# Fitting a helical minibinder to a DUF305 protein

How do you cover a helical surface where greasy side chains sit among charged ones? This site, on a DUF305 domain-containing protein from Micromonosporaceae, mixes phenylalanine, isoleucine and alanines with arginines, acids and amides. A binder has to bury the nonpolar parts without leaving polar groups short of partners.

Target: MALALLALTGCSAEQPAVVPVAATVAAPNGVDVLYAQMMVVHHAQAVQLSRILLAKRDVPERVANIAGFIAQDQQREIDETNAWLVAWGRPAADPADPVIQQMHGGDAAAHGMLGADQLREVEDAAPARATELFLRQMIAHHTGAITMSRSVLEDGGNVYIRDLAAHVINEQTAENTAMRALLSPPRG

Starting binder: MTDEEIYELLEKKIKEVYRKIHNMFKKMTPEEKKENTKAFDALMIAFGANFPDLMERFFDITAEVRKE

Structure prediction before any mutation:
Amino acid sequence: MALALLALTGCSAEQPAVVPVAATVAAPNGVDVLYAQMMVVHHAQAVQLSRILLAKRDVPERVANIAGFIAQDQQREIDETNAWLVAWGRPAADPADPVIQQMHGGDAAAHGMLGADQLREVEDAAPARATELFLRQMIAHHTGAITMSRSVLEDGGNVYIRDLAAHVINEQTAENTAMRALLSPPRG
Amino acid sequence: MTDEEIYELLEKKIKEVYRKIHNMFKKMTPEEKKENTKAFDALMIAFGANFPDLMERFFDITAEVRKE
């Protein structure tokens, strides 16, 4: 009742309501921060894999289209997520940070992260084999991101993190559907 | 309407909407980018719901717009 009266009486003195959204935004919890840090490192690998494939000649145009989309979109999400970390008083996550890489190391298969040998195999392969490896490895990589994103929706509280997780699930599910179709030759 | 005519109409509409989303993104604030991302997700979900077997075509369309 008092807050409603202050809002009504504050029509000519709007200083208390200047930043009501900022006052109501929950600070990120530890799960939110960990997700952001891990997802930056996870995305950086997707960008790296996409750029390795795109550097090859004779990659099928449709595969190059989705690899280009992934590289561009996930680099943007890295930049935005790091800006969010800094805005909350945390350092930007470095994809080469050994502590953050260690966080994936124990669950690397569950998160779909690639080893150095797997990345090298794509880089060294002829275009047709590199294309197949890219699609299979990126599908597994995306599946890991989707799993991480579902987990953060259970325990994360920050609105940016929840929105990012929902977007990752939506976008990377659609990308996996497309990539699975590209692995399966047309039937007719 | 034939299936081919439906696909052409949908492609035209998806391309028009995505072009707007893509071109507007370049000048957005962080908050506007968040809402624009939700619009992109809605577009992608609508395409997948209507044409689940053509999801790879959606990413062809985004590539075509980005090359403009």
């Amino acid at each position: 009742m008092a807050l409603a009266l202050l809002a009504l009486t504050g029509c000519s003195a709007e200083q208390p309501a200047v930043v009501p959204v900022a006052a109501t935004v929950a600070a990120p919890n530890g799960v939110d921060v960990l997700y952001a840090q891990m997802m930056v490192v996870h995305h950086a690998q997707a960008v790296q894999l996409s750029r390795i494939l795109l550097a090859k000649r004779d990659v099928p145009e449709r595969v190059a289209n989705i690899a280009g989309f992934i590289a561009q979109d996930q680099q943007r999400e890295i930049d935005e997520t790091n800006a969010w970390l800094v805005a909350w008083g945390r350092p930007a996550a470095d994809p080469a940070d050994p502590v953050i890489q260690q966080m994936h190391g124990g669950d690397a298969a569950a998160h779909g992260m690639l080893g150095a040998d797997q990345l090298r195999e794509v880089e060294d392969a002829a275009p047709a084999r590199a294309t197949e490896l890219f699609l299979r490895q990126m599908i597994a990589h995306h599946t890991g991101a989707i799993t991480m994103s579902r987990s953060v929706l259970e325990d994360g509280g920050n609105v940016y993190i929840r929105d990012l997780a929902a977007h990752v699930i939506n976008e990377q599910t659609a990308e996996n559907t497309a990539m699975r179709a590209l692995l399966s030759p047309p039937r007719g | 309407m034939t299936d081919e005519e439906i696909y052409e109409l949908l492609e035209k509409k998806i391309k028009e909407v995505y072009r707007k989303i893509h071109n507007m993104f370049k000048k957005m604030t962080p908050e506007e980018k968040k809402e624009n991302t939700k619009a992109f997700d809605a577009l992608m979900i609508a395409f997948g719901a209507n044409f689940p077997d053509l999801m790879e075509r959606f990413f062809d369309i985004t590539a075509e717009v980005r090359k403009e």

All structures are computed, and each outcome reflects how a structure prediction model rates the interface, not a measurement. Every mutant is compared with the parent, meaning the best design so far.

## M44I/F59Y

Binder Met44, on helix 2, lies against target Asn170, Glu171 and Ala174. Binder Phe59, on helix 3, nestles among target Ile66, Phe69, Ala174, Glu175 and Ala178.

The mutant ranks far lower and has no reliable docked structure. Branching at one position and a hydroxyl at the other may disturb their shared patch, but neither can be singled out.

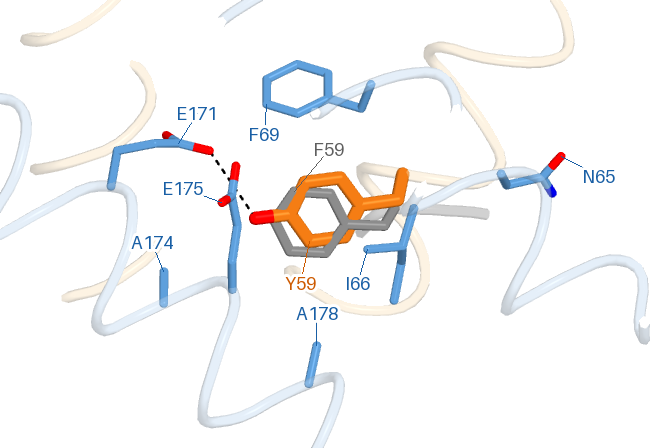
F59Y near target Ile66, Phe69 and Ala178, with the old side chain gray, the new one orange and target residues blue. The close-ups each come from a single predicted structure, whose polar contacts are dashed; some don't hold up in repeat predictions, and the text doesn't count them.

## F25H

Phe25, on the binder's first helix, rests against target Arg76.

Histidine brings a large predicted gain and is carried forward. It keeps the Arg76 contact and hydrogen-bonds to target Glu80, while binder Phe40 picks up target Glu171. A polar ring probably helps here by engaging an acid that phenylalanine cannot hydrogen-bond to.

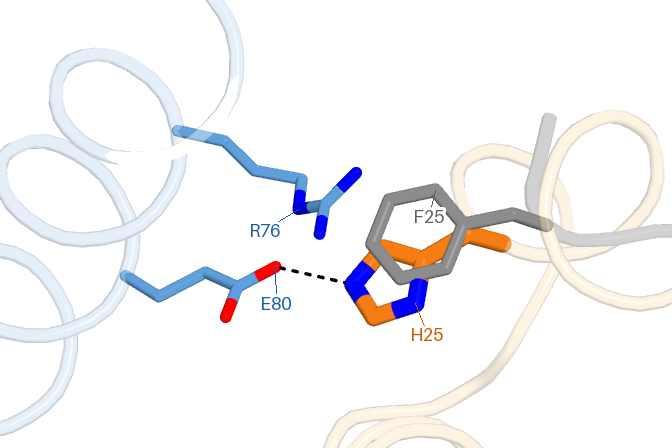
F25H beside target Arg76 and Glu80.

## F40L/E56R

Binder Phe40, on helix 2, touches target Phe69 and Glu171. Binder Glu56, on helix 3, forms a salt bridge with target Arg62 and leans on Ala178 and Leu182.

Predicted binding is much weaker, and the model cannot place the binder with confidence. Losing an aromatic contact could be responsible, as could pointing one arginine at another.

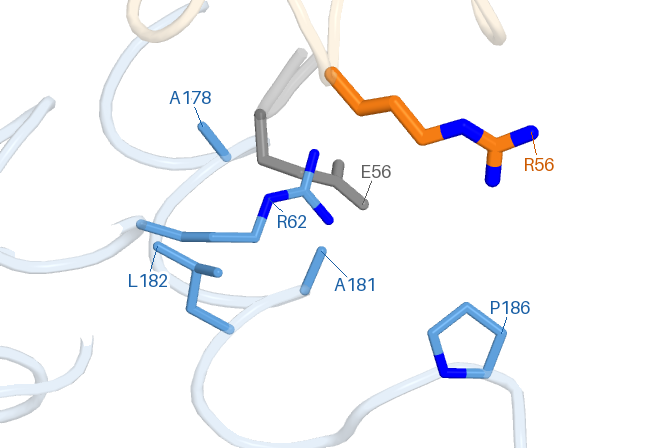
E56R overlaid on the parent's pose, near target Arg62, Ala178 and Leu182.

## M44I/R66M

In this parent, binder Met44 still contacts target Asn170, Glu171 and Ala174. Binder Arg66, on helix 3, lies on target Phe69 and hydrogen-bonds to Gln72 and the Asn65 backbone.

The pair ranks higher and becomes the parent. Ile44 touches only target Ala174, while Met66 covers Phe69 and Gln72. Binder His25 adds a hydrogen bond to target Arg76, and binder Lys33 pairs with Glu80, although salt bridges from binder Lys38 to Asp163 and Glu56 to Arg62 disappear. Uncharged packing over Phe69 may be the benefit, but the changes are not separated here.

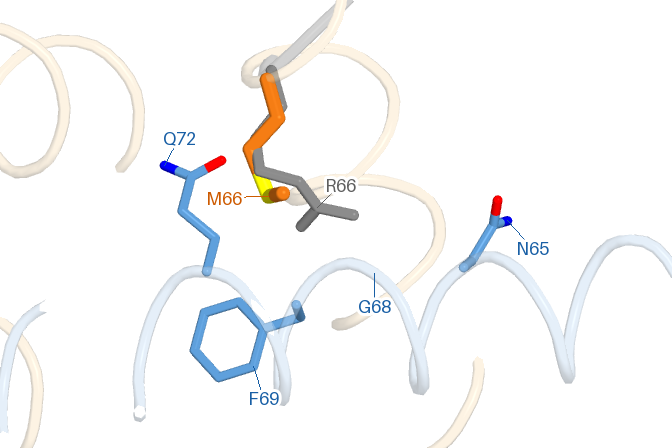
R66M with target Asn65, Gly68, Phe69 and Gln72.

## H25F

Binder His25 now hydrogen-bonds to both Arg76 and Glu80 of the target.

Restoring phenylalanine gives a large predicted loss, with no trustworthy pose. This parent seems to depend on those hydrogen bonds.

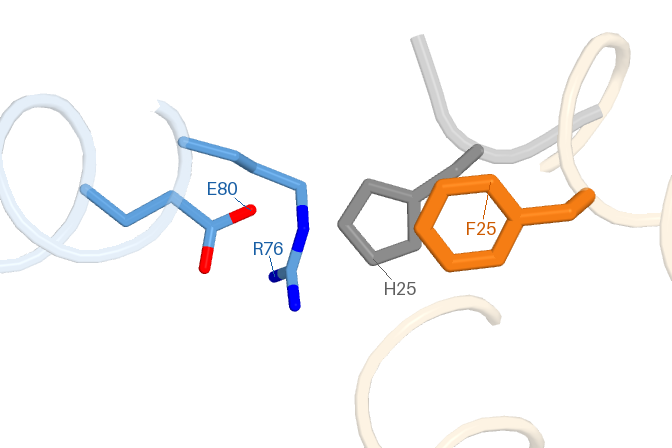
H25F next to target Arg76 and Glu80.

## D41A/A63P

Binder Asp41, on helix 2, hydrogen-bonds to target His167 and touches Asn170. Binder Ala63, on helix 3, sits against target Asn65.

This mutant is predicted to bind far worse, and its placement is uncertain. Alanine cannot make the side-chain hydrogen bond and proline tends to break helices, so either could suffice.

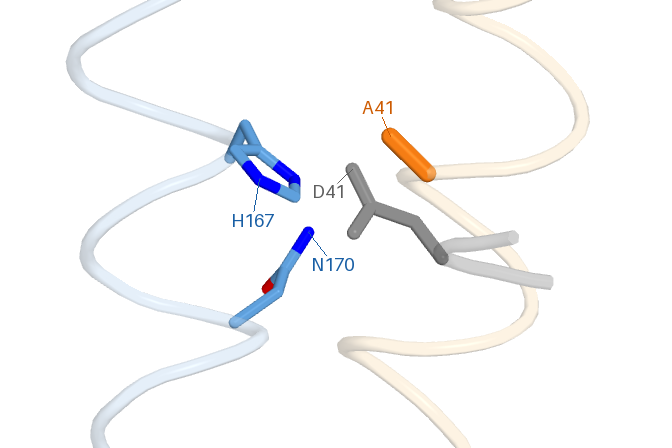
D41A superposed on the parent's pose, with target His167 and Asn170.

## K34E/D41V

Both positions lie on binder helix 2, where Lys34 pairs with target Asp163 and Asp41 with target His167.

The ranking falls steeply, and no dependable complex emerges. Glutamate would face another acid, and valine offers histidine no polar partner. Their separate costs are unknown.

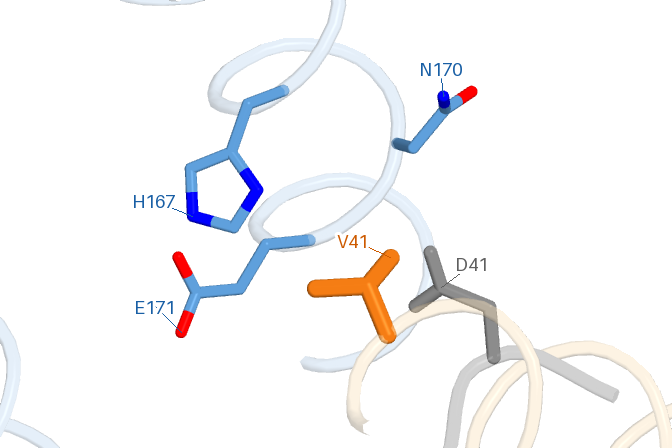
D41V near target His167, Asn170 and Glu171.

## H22F/K67G

Binder His22, on helix 1, only grazes target Gln72. Binder Lys67, at the end of helix 3, just brushes target Glu61 and Asn65.

The result is a large predicted loss, without a credible pose. Such light contacts do not explain it, though glycine might fray the helix end.

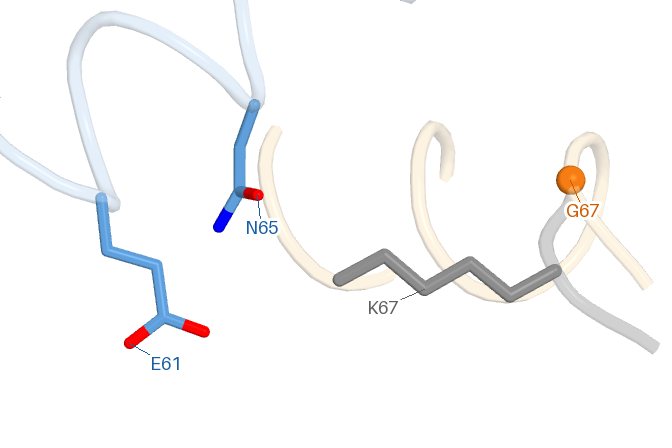
K67G mapped onto the parent's pose, beside target Glu61 and Asn65.

## K34M/M55K

Binder Lys34 supplies the salt bridge to target Asp163, while binder Met55, on helix 3, covers target Ala174, Thr177 and Ala178.

The mutant is predicted to bind much more weakly and finds no settled position. Plausible causes are the missing ion pair and a charge pushed onto a largely nonpolar patch.

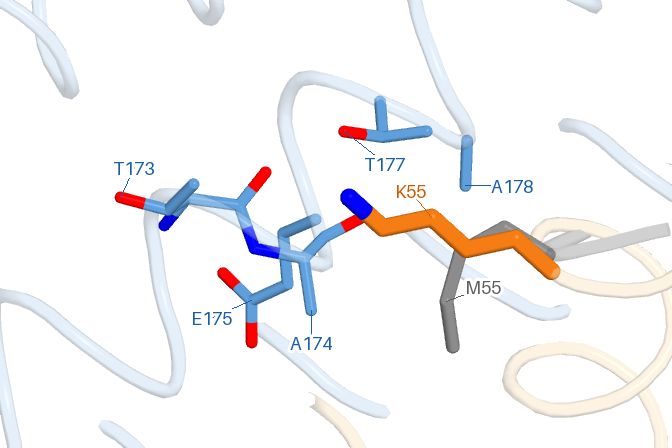
M55K laid onto the parent's pose, near target Ala174, Thr177 and Ala178.

## I44M/K67E

Binder Ile44 contacts target Ala174, and binder Lys67 sits at the margin, by target Glu61 and Asn65.

Together the changes rank far lower, leaving the docking unresolved. Glu67 may repel target Glu61. Methionine worked at position 44 in earlier parents, so this alone does not show that isoleucine is required.

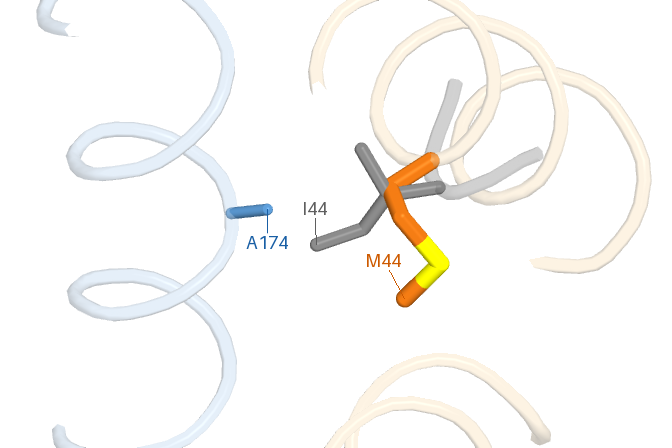
I44M overlaid on the parent's pose, facing target Ala174.

## E56D

Binder Glu56 rests on target Ala178 and Leu182, with no salt bridge in this parent.

Shortening it by one carbon causes a large predicted loss. Asp56 keeps those contacts and even pairs with target Arg62, but the binder shifts and its Phe40 leaves target His167. The displacement may cost more than the new salt bridge returns.

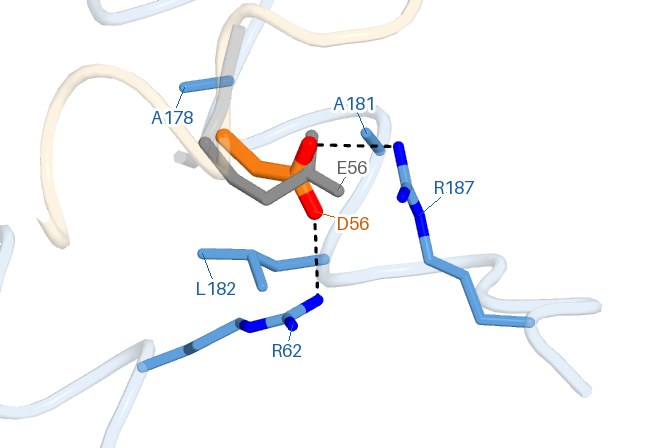
E56D among target Arg62, Ala178 and Leu182.

## F40H/E56K

Binder Phe40 spans target Phe69, His167 and Glu171, and binder Glu56 touches target Ala178 and Leu182.

Predicted binding is far worse, with no convincing arrangement of the chains. As in F40L/E56R, the loss of phenylalanine is confounded with a positive charge near target Arg62.

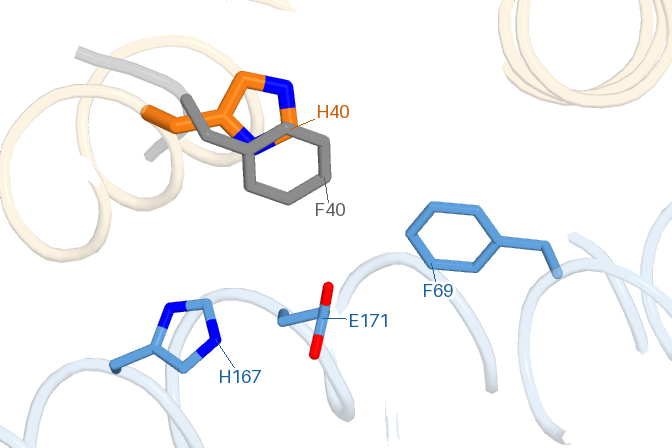
F40H superposed on the parent's pose, with target Phe69, His167 and Glu171.

## D41W/R57L

Binder Asp41 engages target His167 and Asn170. Binder Arg57, on helix 3, lies against target Arg62 despite their like charges.

This mutant ranks much lower, and its pose is unreliable. Leucine should remove the repulsion, which makes bulky tryptophan the likelier culprit, though neither is tested alone.

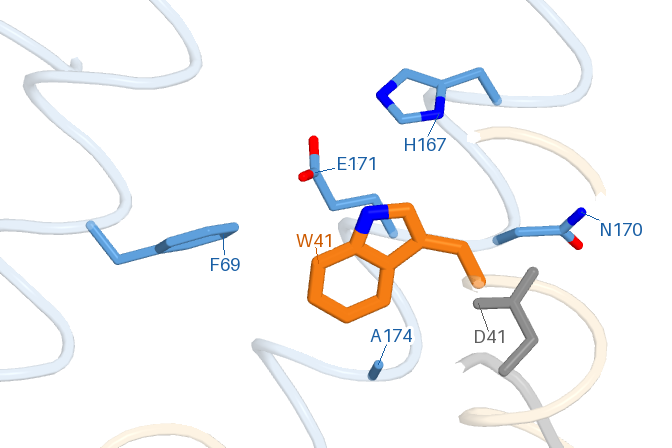
D41W near target His167, Asn170 and Glu171.

## H25W/M66R

Binder His25 hydrogen-bonds to target Arg76 and Glu80, and binder Met66 lies over target Phe69 and Gln72.

The model predicts much weaker binding. Trp25 touches Arg76 without either hydrogen bond, and Arg66 leaves Phe69 for target Gly68 and the Asn65 backbone. Binder Glu56 and Lys67 regain salt bridges to target Arg62 and Glu61, which apparently do not compensate.

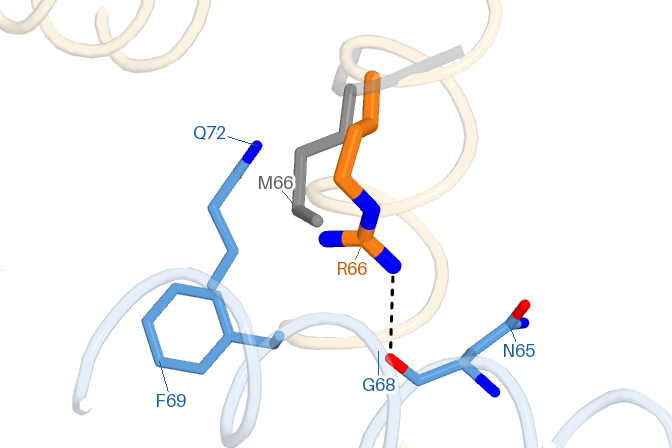
M66R with target Asn65, Gly68, Phe69 and Gln72.

## F59Y

Binder Phe59 is surrounded by target Ile66, Phe69, Glu175 and Ala178.

Tyrosine leaves the ranking essentially unchanged, so the parent stays. The ring keeps the same neighbors, while binder Ile44 moves from target Ala174 to Glu171. The hydroxyl seems tolerated without adding anything. Since this mutant carries both Ile44 and Tyr59, the earlier loss with that pair evidently depends on the rest of the sequence.

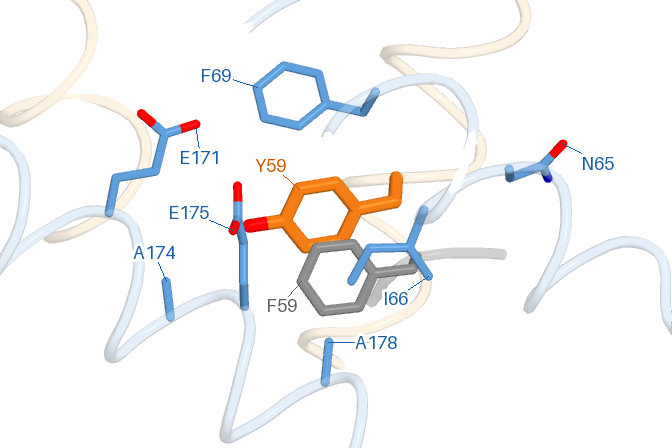
F59Y among target Ile66, Phe69, Glu175 and Ala178.

## H25F/T62V

Binder His25 links target Arg76 and Glu80, while binder Thr62, on helix 3, touches target Phe69.

The combination is predicted to bind more tightly and becomes the parent. Phe25 lies against Arg76 and Glu80, and Val62 stays on Phe69. On helix 1, binder Tyr18 now reaches Phe69 and His22 hydrogen-bonds to target Gln72, though binder Phe40 loses target His167 and Glu171.

H25F alone ranked far lower on the same parent, so T62V makes the difference. Swapping threonine's hydroxyl for a methyl probably suits the aromatic neighbor and lets helix 1 settle without the His25 hydrogen bonds.

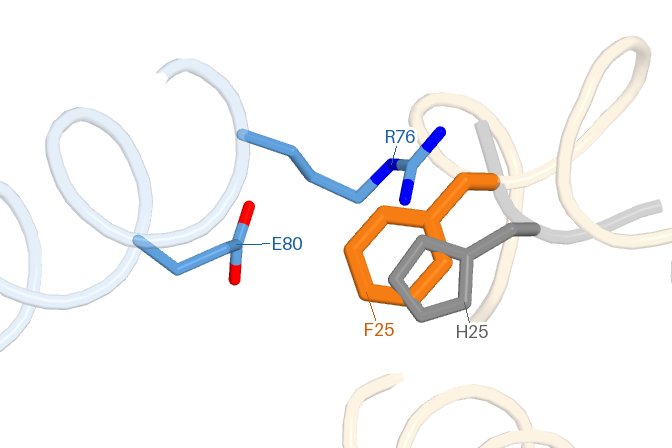
H25F alongside target Arg76 and Glu80.

## M66R

Binder Met66 covers target Gly68, Phe69 and Gln72.

Arginine produces a large predicted loss. It still touches Phe69, hydrogen-bonds to Gln72 and forms a salt bridge with target Asp73, but the binder moves. Helix 1 gives up its Tyr18 contact with Phe69, His22 bond to Gln72 and Phe25 contact with Glu80. Methionine likely preserves the fit of the surrounding interface better.

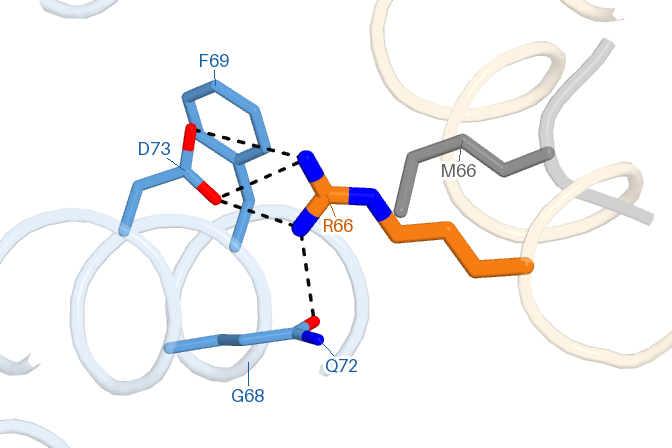
M66R near target Gly68, Phe69, Gln72 and Asp73.

## What this target wants from a binder

The best design overall is the H25F/T62V mutant, which differs from the start by M44I/T62V/R66M. It ranks far above the starting binder and has a confidently modelled interface.

Final binder: MTDEEIYELLEKKIKEVYRKIHNMFKKMTPEEKKENTKAFDALIIAFGANFPDLMERFFDIVAEVMKE

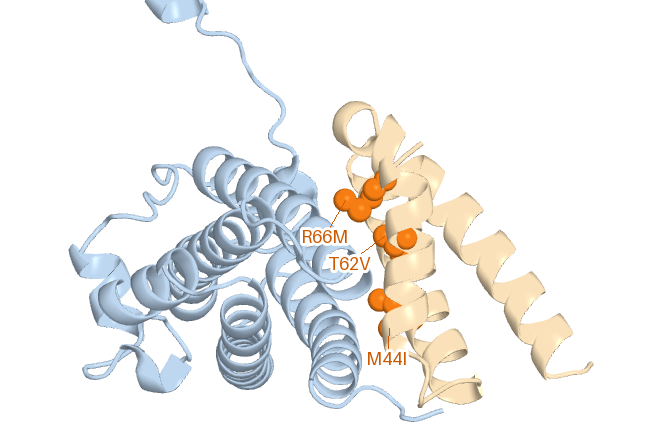
The whole final complex, with the target pale blue, the binder pale orange and side chains that differ from the start as orange spheres.

The predictions favor a largely nonpolar enclosure around target Phe69, built from binder Tyr18, Phe40, Phe59, Val62 and Met66. Valine at 62 and methionine at 66 have the most direct support, and position 59 accepts tyrosine in at least one background. Binder Met55 covers the target's Ala174 and Ala178 patch, with Ile44 nearby on Glu171.

Around that core, the favored designs keep binder Asp41 for target His167 and Asn170, Lys34 for Asp163, and Glu56 against Ala178 and Leu182. Evidence for Asp41 and Lys34, as for Phe40 and Met55, comes only from double mutants. Binder Lys33, Asp60 and Lys67 pair with target Glu80, Arg62 and Glu61. Position 25 depends on context, favoring histidine over phenylalanine with Thr62 but accepting phenylalanine with Val62.

The predictions argue against arginine at binder position 66, aspartate at 56 and, less directly, positive charge at 55 or 56 or proline within helix 3. They also warn against judging a change by its new salt bridge, since both E56D and M66R gain one while shifting the binder and ranking far lower.